# Side-chain replacements in a minibinder against a FAM69 kinase-domain protein

The starting design is a helical minibinder of 71 residues, modelled with its first helix lying against a FAM69 protein-kinase domain-containing protein from Euteleostomi. The structures and binding effects described here may be plausible, but all are computed rather than measured.

Target, possibly a single domain of the protein: MIQLLQTSWEDRFHICFSLVQLLHYLAHSPLGSVTLLDFRPRQFVIVDGELKVTDLDDASNEETFCTSNRDCFMEFPARNFTLPCSVDGKCQSMNEKRNLYNAYRFFFTYLLPHSAPSSLKPLLDVIVNATGKNIQGIFLYQASKNLHDSAL

Starting design: NRLSDEIARFFTYAASLIASDPEGVKRFYKKVKDPDVRKYLNKEAIESIIKIFSENGYDVSELEEFLKEFQ

Binder L3, I7, F10, F11, Y13, A14 and L17 cover a largely hydrophobic surface that includes target F13, F17, V20, L120, L123 and I127. Binder E6 and S16 hydrogen-bond to target H14 and N146, respectively. Each mutant is built from and compared with the reference, the best design so far.

## L3F and I7V

In helix 1, L3 touches target E10 and F13, and I7 touches target F13 and L120. With both replacements, the binder is predicted to bind far less readily. F3 adds target W9, and V7 keeps the old partners. Valine may fill the space less well, but the contacts alone do not explain the drop.

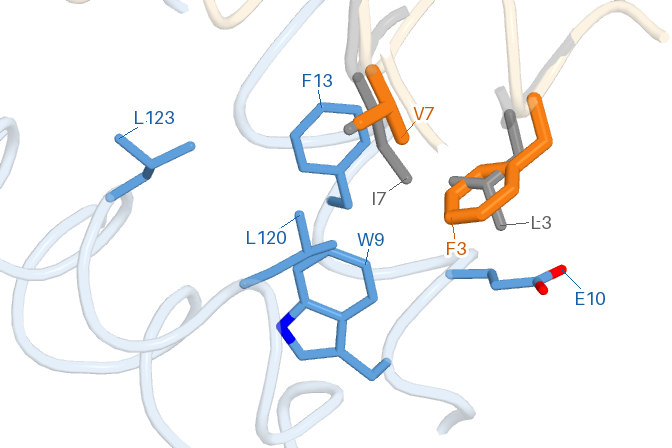
L3F and I7V near target W9, F13 and L120, with old side chains gray, new ones orange and target residues blue. Throughout, dashed lines are the polar contacts of just the one model drawn; the text goes by what most predictions agree on, which may be fewer bonds.

## I7P and S16E

I7 lies against target F13 and L120, while S16, further along helix 1, meets target A143 and N146. The pair strongly disfavors predicted binding. No reliable bound arrangement emerges. Proline lacks a backbone amide hydrogen and probably disrupts the main binding helix, though glutamate may also contribute.

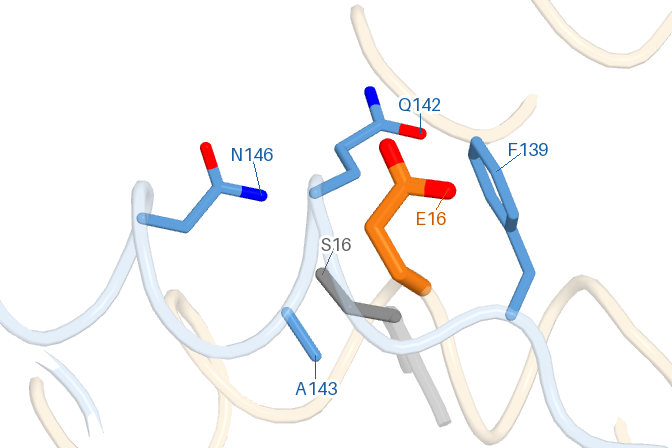
S16E laid onto the reference pose, near target A143 and N146.

## R2A, Y40A and I52L

R2 in helix 1 touches target H14, Y40 in helix 3 touches target L120, and I52 in helix 4 touches target N146. Computed binding suffers badly. The mutant has no dependable placement, perhaps because the alanines remove support around the central helix.

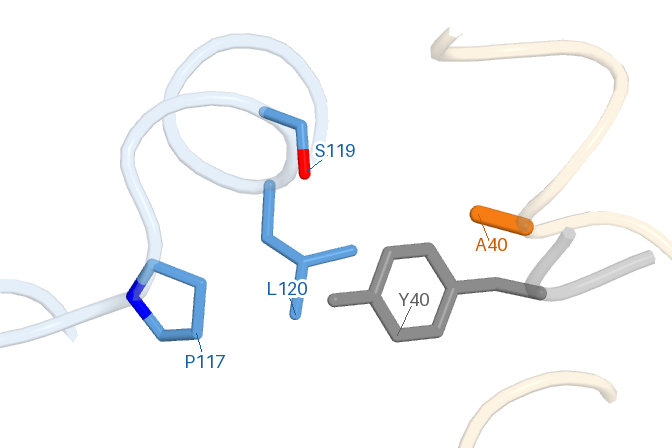
Y40A laid onto the reference pose, near target P117, S119 and L120.

## E6R and V37N

E6 hydrogen-bonds to target H14 and rests on target F17, while V37 in helix 3 grazes target S119. The replacements render the modelled binder much less sticky. R6 keeps the hydrogen bond but loses target F17, and N37 bonds to the backbone of target S119. The binder shifts, and losses elsewhere, including its A14 contact with target V126, may outweigh the new bond.

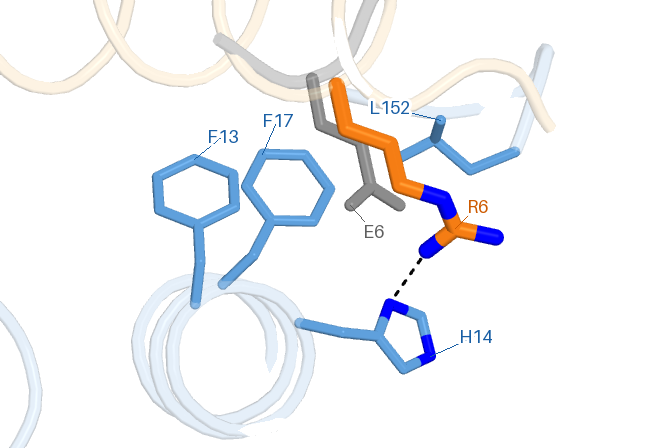
E6R near target F13, H14 and F17.

## L3I and Y13E

L3 meets target E10 and F13, and Y13 sits among target V20, I127, A143 and L147. Swapping in isoleucine and glutamate leaves a far weaker predicted binder. Its position is unresolved. A likely cause is the cost of stripping water from a carboxylate among nonpolar side chains.

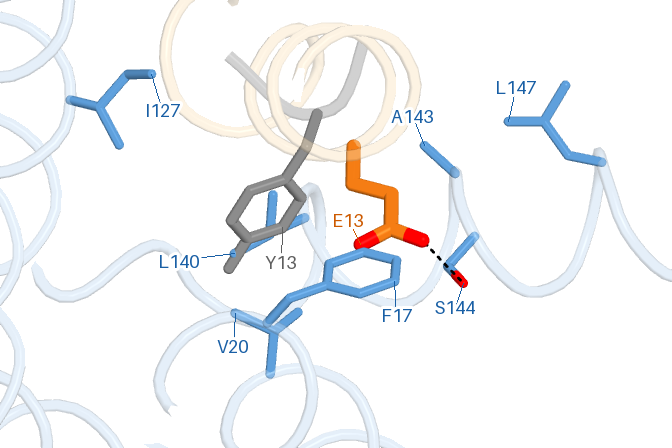
Y13E near target V20, I127, A143 and L147.

## R9K and Y13E

R9 lies on target F17 and A151, a helical turn from Y13 and its hydrophobic site. This mutant is expected to bind far less readily. Again it cannot be placed reliably. Since Y13E gives the same result with different conservative companions, it is the likelier cause.

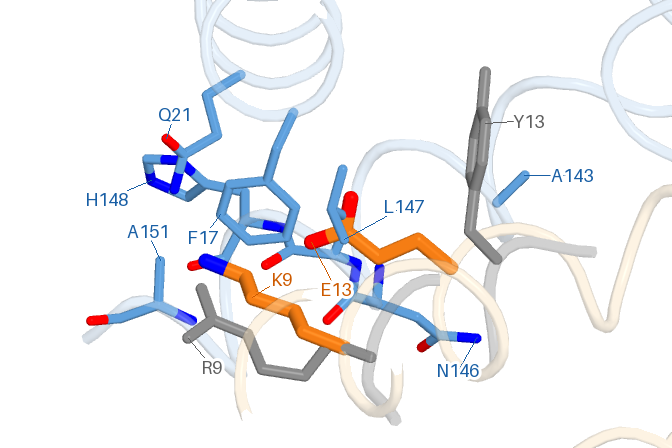
Y13E and R9K laid onto the reference pose, near target F17, L147 and A151.

## F10L, A14W and Y40V

F10 contacts target F13, F17, V20 and L147, A14 meets target V126, and Y40 meets target L120. Together the replacements heavily disfavor modelled binding. No credible complex results. Tryptophan may crowd the interface while the other changes remove aromatic surface, but these effects cannot be separated.

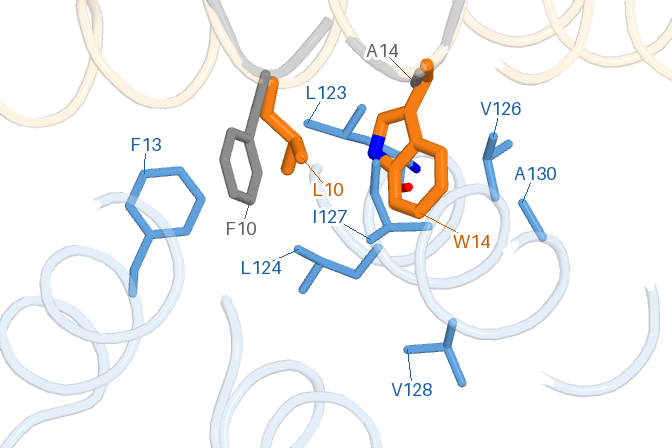
F10L and A14W laid onto the reference pose, near target F13, V126 and I127.

## I7M, S20G and K33L

I7 touches target F13 and L120, loop residue S20 brushes target G137 to F139, and K33 in helix 2 has no lasting target contact. Predicted binding improves, and all three replacements enter the reference.

M7 keeps the same partners, G20 skims target I135, and L33 stays off the target. The binder settles differently: F10 gains target L112, F11 gains target I127, Y13 trades target I127 and L147 for F17, and A14 leaves target V126. Flexible methionine and a glycine in the loop may permit a better fit, although no replacement is tested alone.

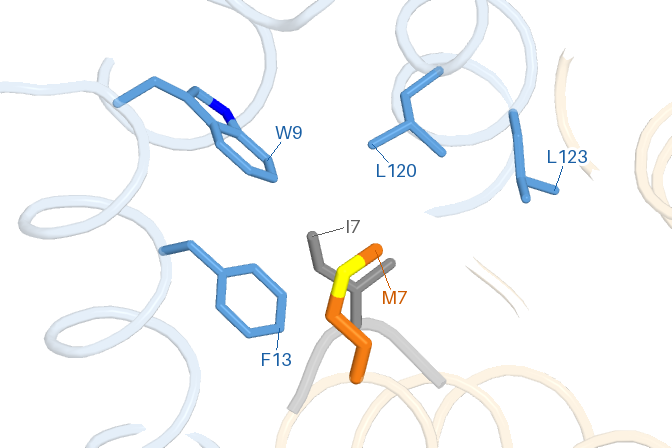
I7M near target W9, F13, L120 and L123.

## Y13V, E44D and K51E

Y13 now contacts target F17, V20, H24 and L140. In helix 4, E44 grazes target L147 and K51 has no steady partner. This set makes the binder less sticky in the prediction. V13 touches target V20 and L147, while neither D44 nor E51 engages. Valine is hydrophobic but probably too short to replace the ring.

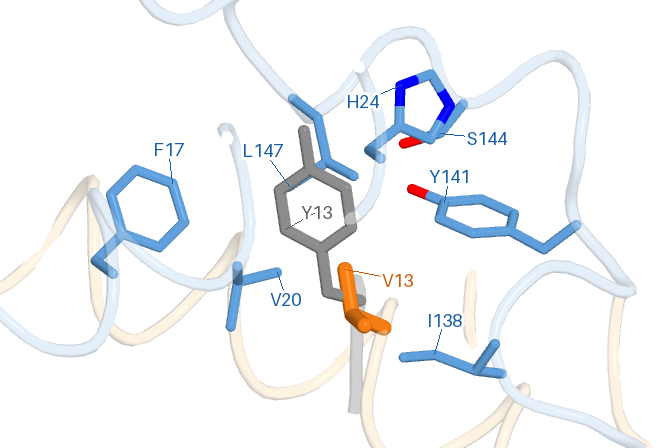
Y13V near target F17, V20, H24 and L147.

## R2Y, I18N and S48P

R2 hydrogen-bonds to target H14, I18 in helix 1 covers target I127 and A130, and S48 makes no steady target contact. Introducing the three leaves a much weaker computed binder. Its placement is uncertain. Asparagine puts a polar amide on a nonpolar patch and proline may distort helix 4, so several causes are plausible.

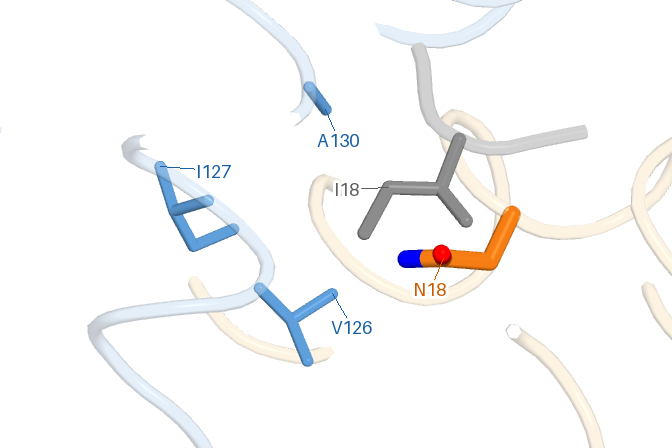
I18N near target V126, I127 and A130.

## E6W, R9I and V32F

E6 hydrogen-bonds to target H14, both E6 and R9 touch target F17, and V32 in helix 2 meets target L123. So altered, the binder is predicted to bind far less readily. I9 and F32 keep their partners, while W6 lies on target F13 and H14 without the hydrogen bond. The added bulk may drive the accompanying shift, which separates binder L17 from target A130.

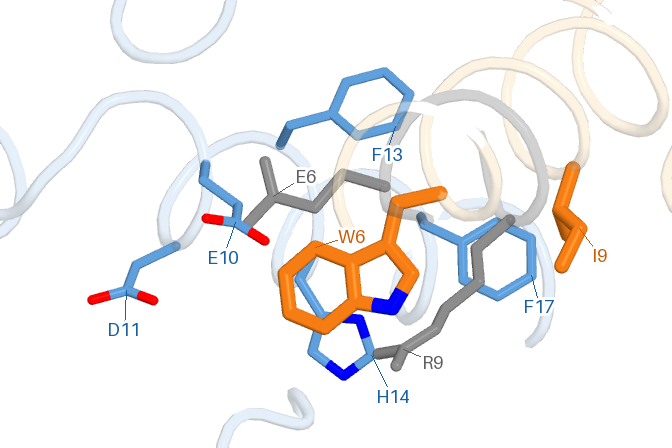
E6W and R9I near target F13, H14 and F17, with the old binder laid onto the new pose.

## L3F, Y13V and K51E

L3 touches target E10 and F13, Y13 spans target F17, V20, H24 and L140, and K51 is clear of the target. The combination disfavors predicted binding. F3 adds target W9, V13 meets target V20, A143 and L147, and E51 forms a salt bridge with target K145. These gains apparently fail to repay the loss of the tyrosine ring.

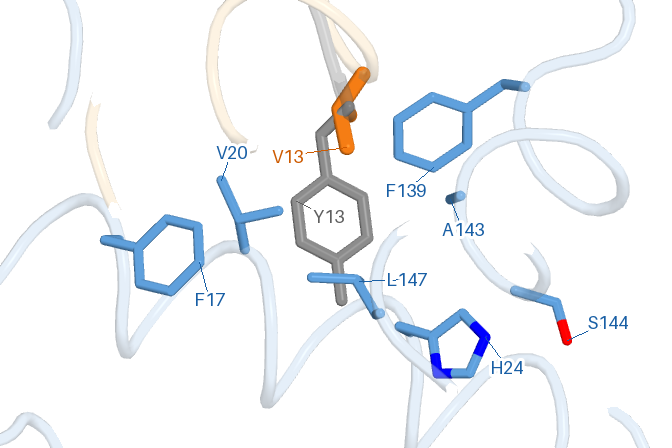
Y13V near target V20, H24, A143 and L147.

## D5E and T12Y

Neither helix 1 residue steadily touches the target in the reference. With these replacements, modelled binding suffers. E5 remains unengaged, Y12 reaches target A143 and N146, and binder D21 loses target I135. The contacts give no clear explanation.

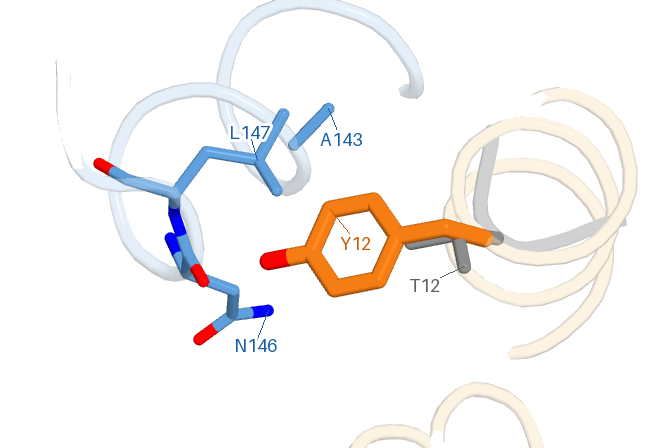
T12Y near target A143, N146 and L147.

## Y13V, A14L and D36N

Y13 occupies its site by target V20 and H24, A14 faces target I127, and D36 in helix 3 has a backbone hydrogen bond with target S119. The changes render the binder far less sticky by prediction. V13 retains only target V20, L14 meets target V126 and I127, and N36 loses the bond. The binder shifts and its F10 leaves target V20 and L112, suggesting that leucine wedges the helix out of place.

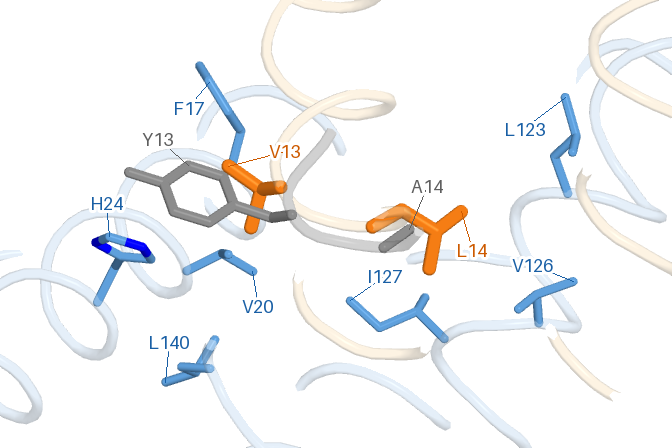
Y13V and A14L near target V20, H24, V126 and I127.

## A14F and I18V

A14 and I18 both touch target I127, and I18 also covers target A130. Swapping in this pair is expected to leave a far weaker binder. F14 reaches target V20, F108, I127 and T131, while V18 only brushes target A130. Despite its reach, the ring may be too large here, consistent with the tryptophan and leucine mutants, though shortening I18 could also matter.

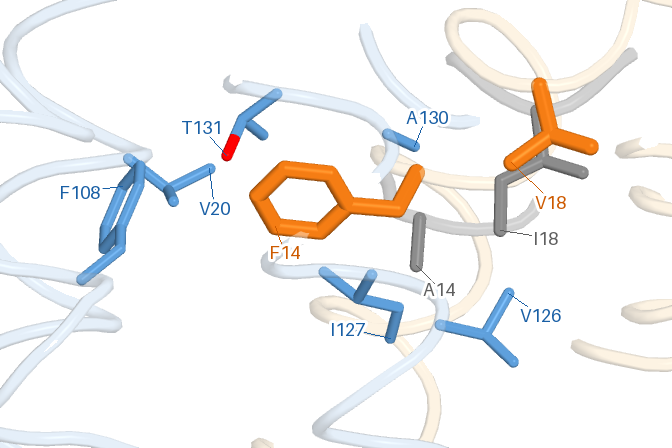
A14F and I18V near target V20, F108, I127 and A130.

## R2Y, L17Y and I52L

R2 bonds to target H14, L17 nestles among target L100, A130, T131 and F139, and I52 has no steady target partner. The mutant binds much less readily in the model. Y2 disengages, Y17 meets target L100, T131 and L140, and L52 grazes target A143. Either the lost hydrogen bond or a poorly fitting ring at position 17 could be responsible.

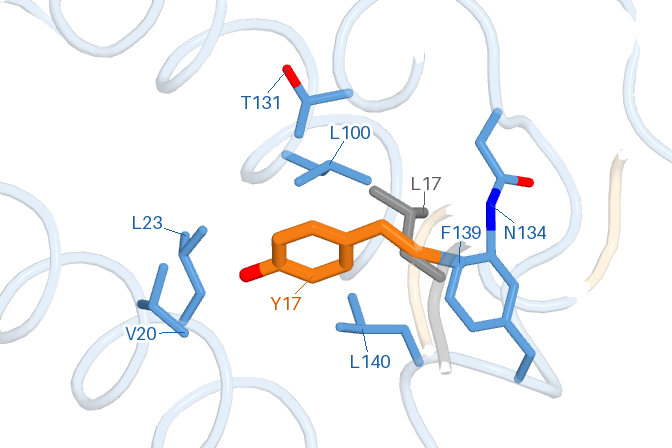
L17Y near target L100, T131, F139 and L140.

## L17A and R27Y

L17 fills its site late in helix 1, by target L100 and F139, and R27 in helix 2 rests on target V126. These replacements strongly disfavor computed binding. A17 makes only glancing contacts, Y27 moves to target P122 and L123, and binder I18 loses target A130. Alanine probably leaves the leucine's space unfilled.

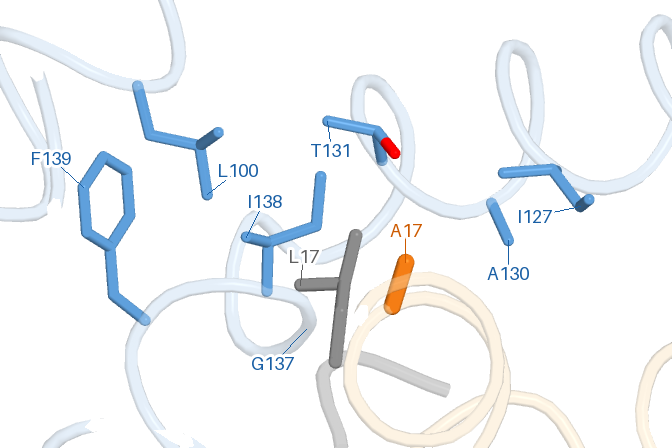
L17A near target L100, A130, T131 and F139.

## L17D and I52Y

L17 contacts target L100, A130, T131 and F139, whereas I52 sits off the interface. Predicted binding suffers greatly. D17 keeps target F139 and gains a backbone hydrogen bond with target N134, and Y52 skims target L147. The bond seems poor compensation for putting a charge in a mostly nonpolar site.

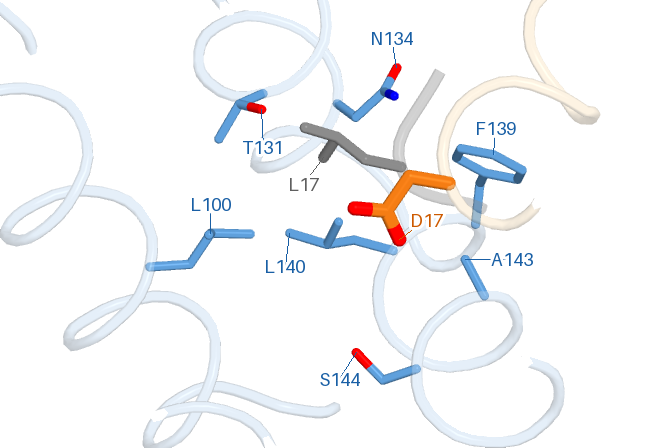
L17D near target L100, T131, N134 and F139.

## D34E and Y58F

Both residues lie in binder loops without steady target contact. The pair renders the binder stickier in the prediction and is carried forward. Neither new side chain engages the target. Elsewhere, binder K31, D36 and V37 gain packing against target V126, S119 and L120, respectively, while M7 loses target L120. The benefit may be indirect, through the seating of helices 2 and 3.

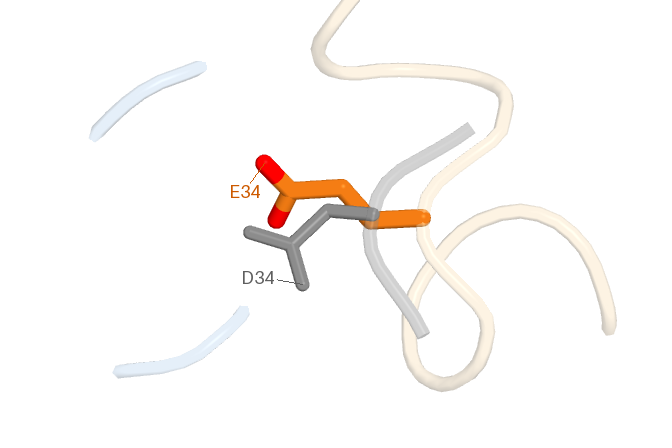
D34E, with no target residue close enough to draw.

## The resulting design

The best design carries I7M, S20G, K33L, D34E and Y58F. It has a well-defined modelled interface and is predicted to bind far better than the start.

Final sequence: NRLSDEMARFFTYAASLIAGDPEGVKRFYKKVLEPDVRKYLNKEAIESIIKIFSENGFDVSELEEFLKEFQ

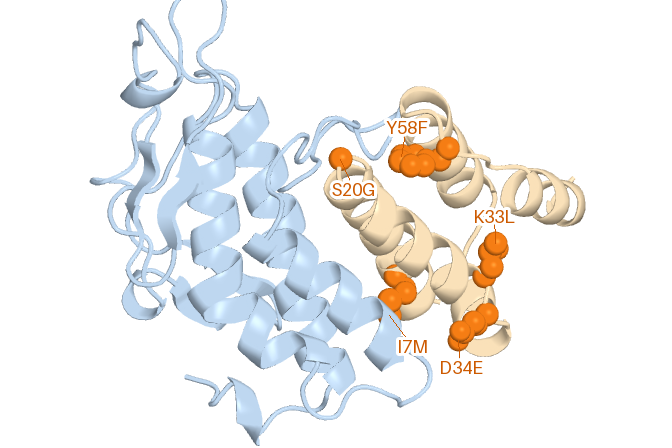
The whole final complex, with the target pale blue, the binder pale orange and side chains that differ from the start as orange spheres.

## What this target wants

The predictions favor a hydrophobic face on helix 1 with closely matched side-chain sizes. Because every mutant combines replacements, the preferences at single positions are inferences. Methionine suits position 7, against target W9 and F13. Aromatic F10, F11 and Y13 cover the region around target F17, V20, L123 and I127. Small A14 fits against target I127, and aliphatic L17 and I18 extend the face toward target A130 and T131.

Around this core, the favored design keeps R2 and the hydrogen-bonding E6 beside target H14, while helices 2 and 3 cover the target stretch from S119 to I127. Loop positions merit exploration, since both predicted gains include a loop replacement.

The predictions disfavor acidic or shortened side chains at positions 13 and 17, bulk at position 14, replacing E6 with arginine or tryptophan, and proline within helices. They favor preserving the fit of the central helix over adding a hydrogen bond, salt bridge or aromatic contact at its expense.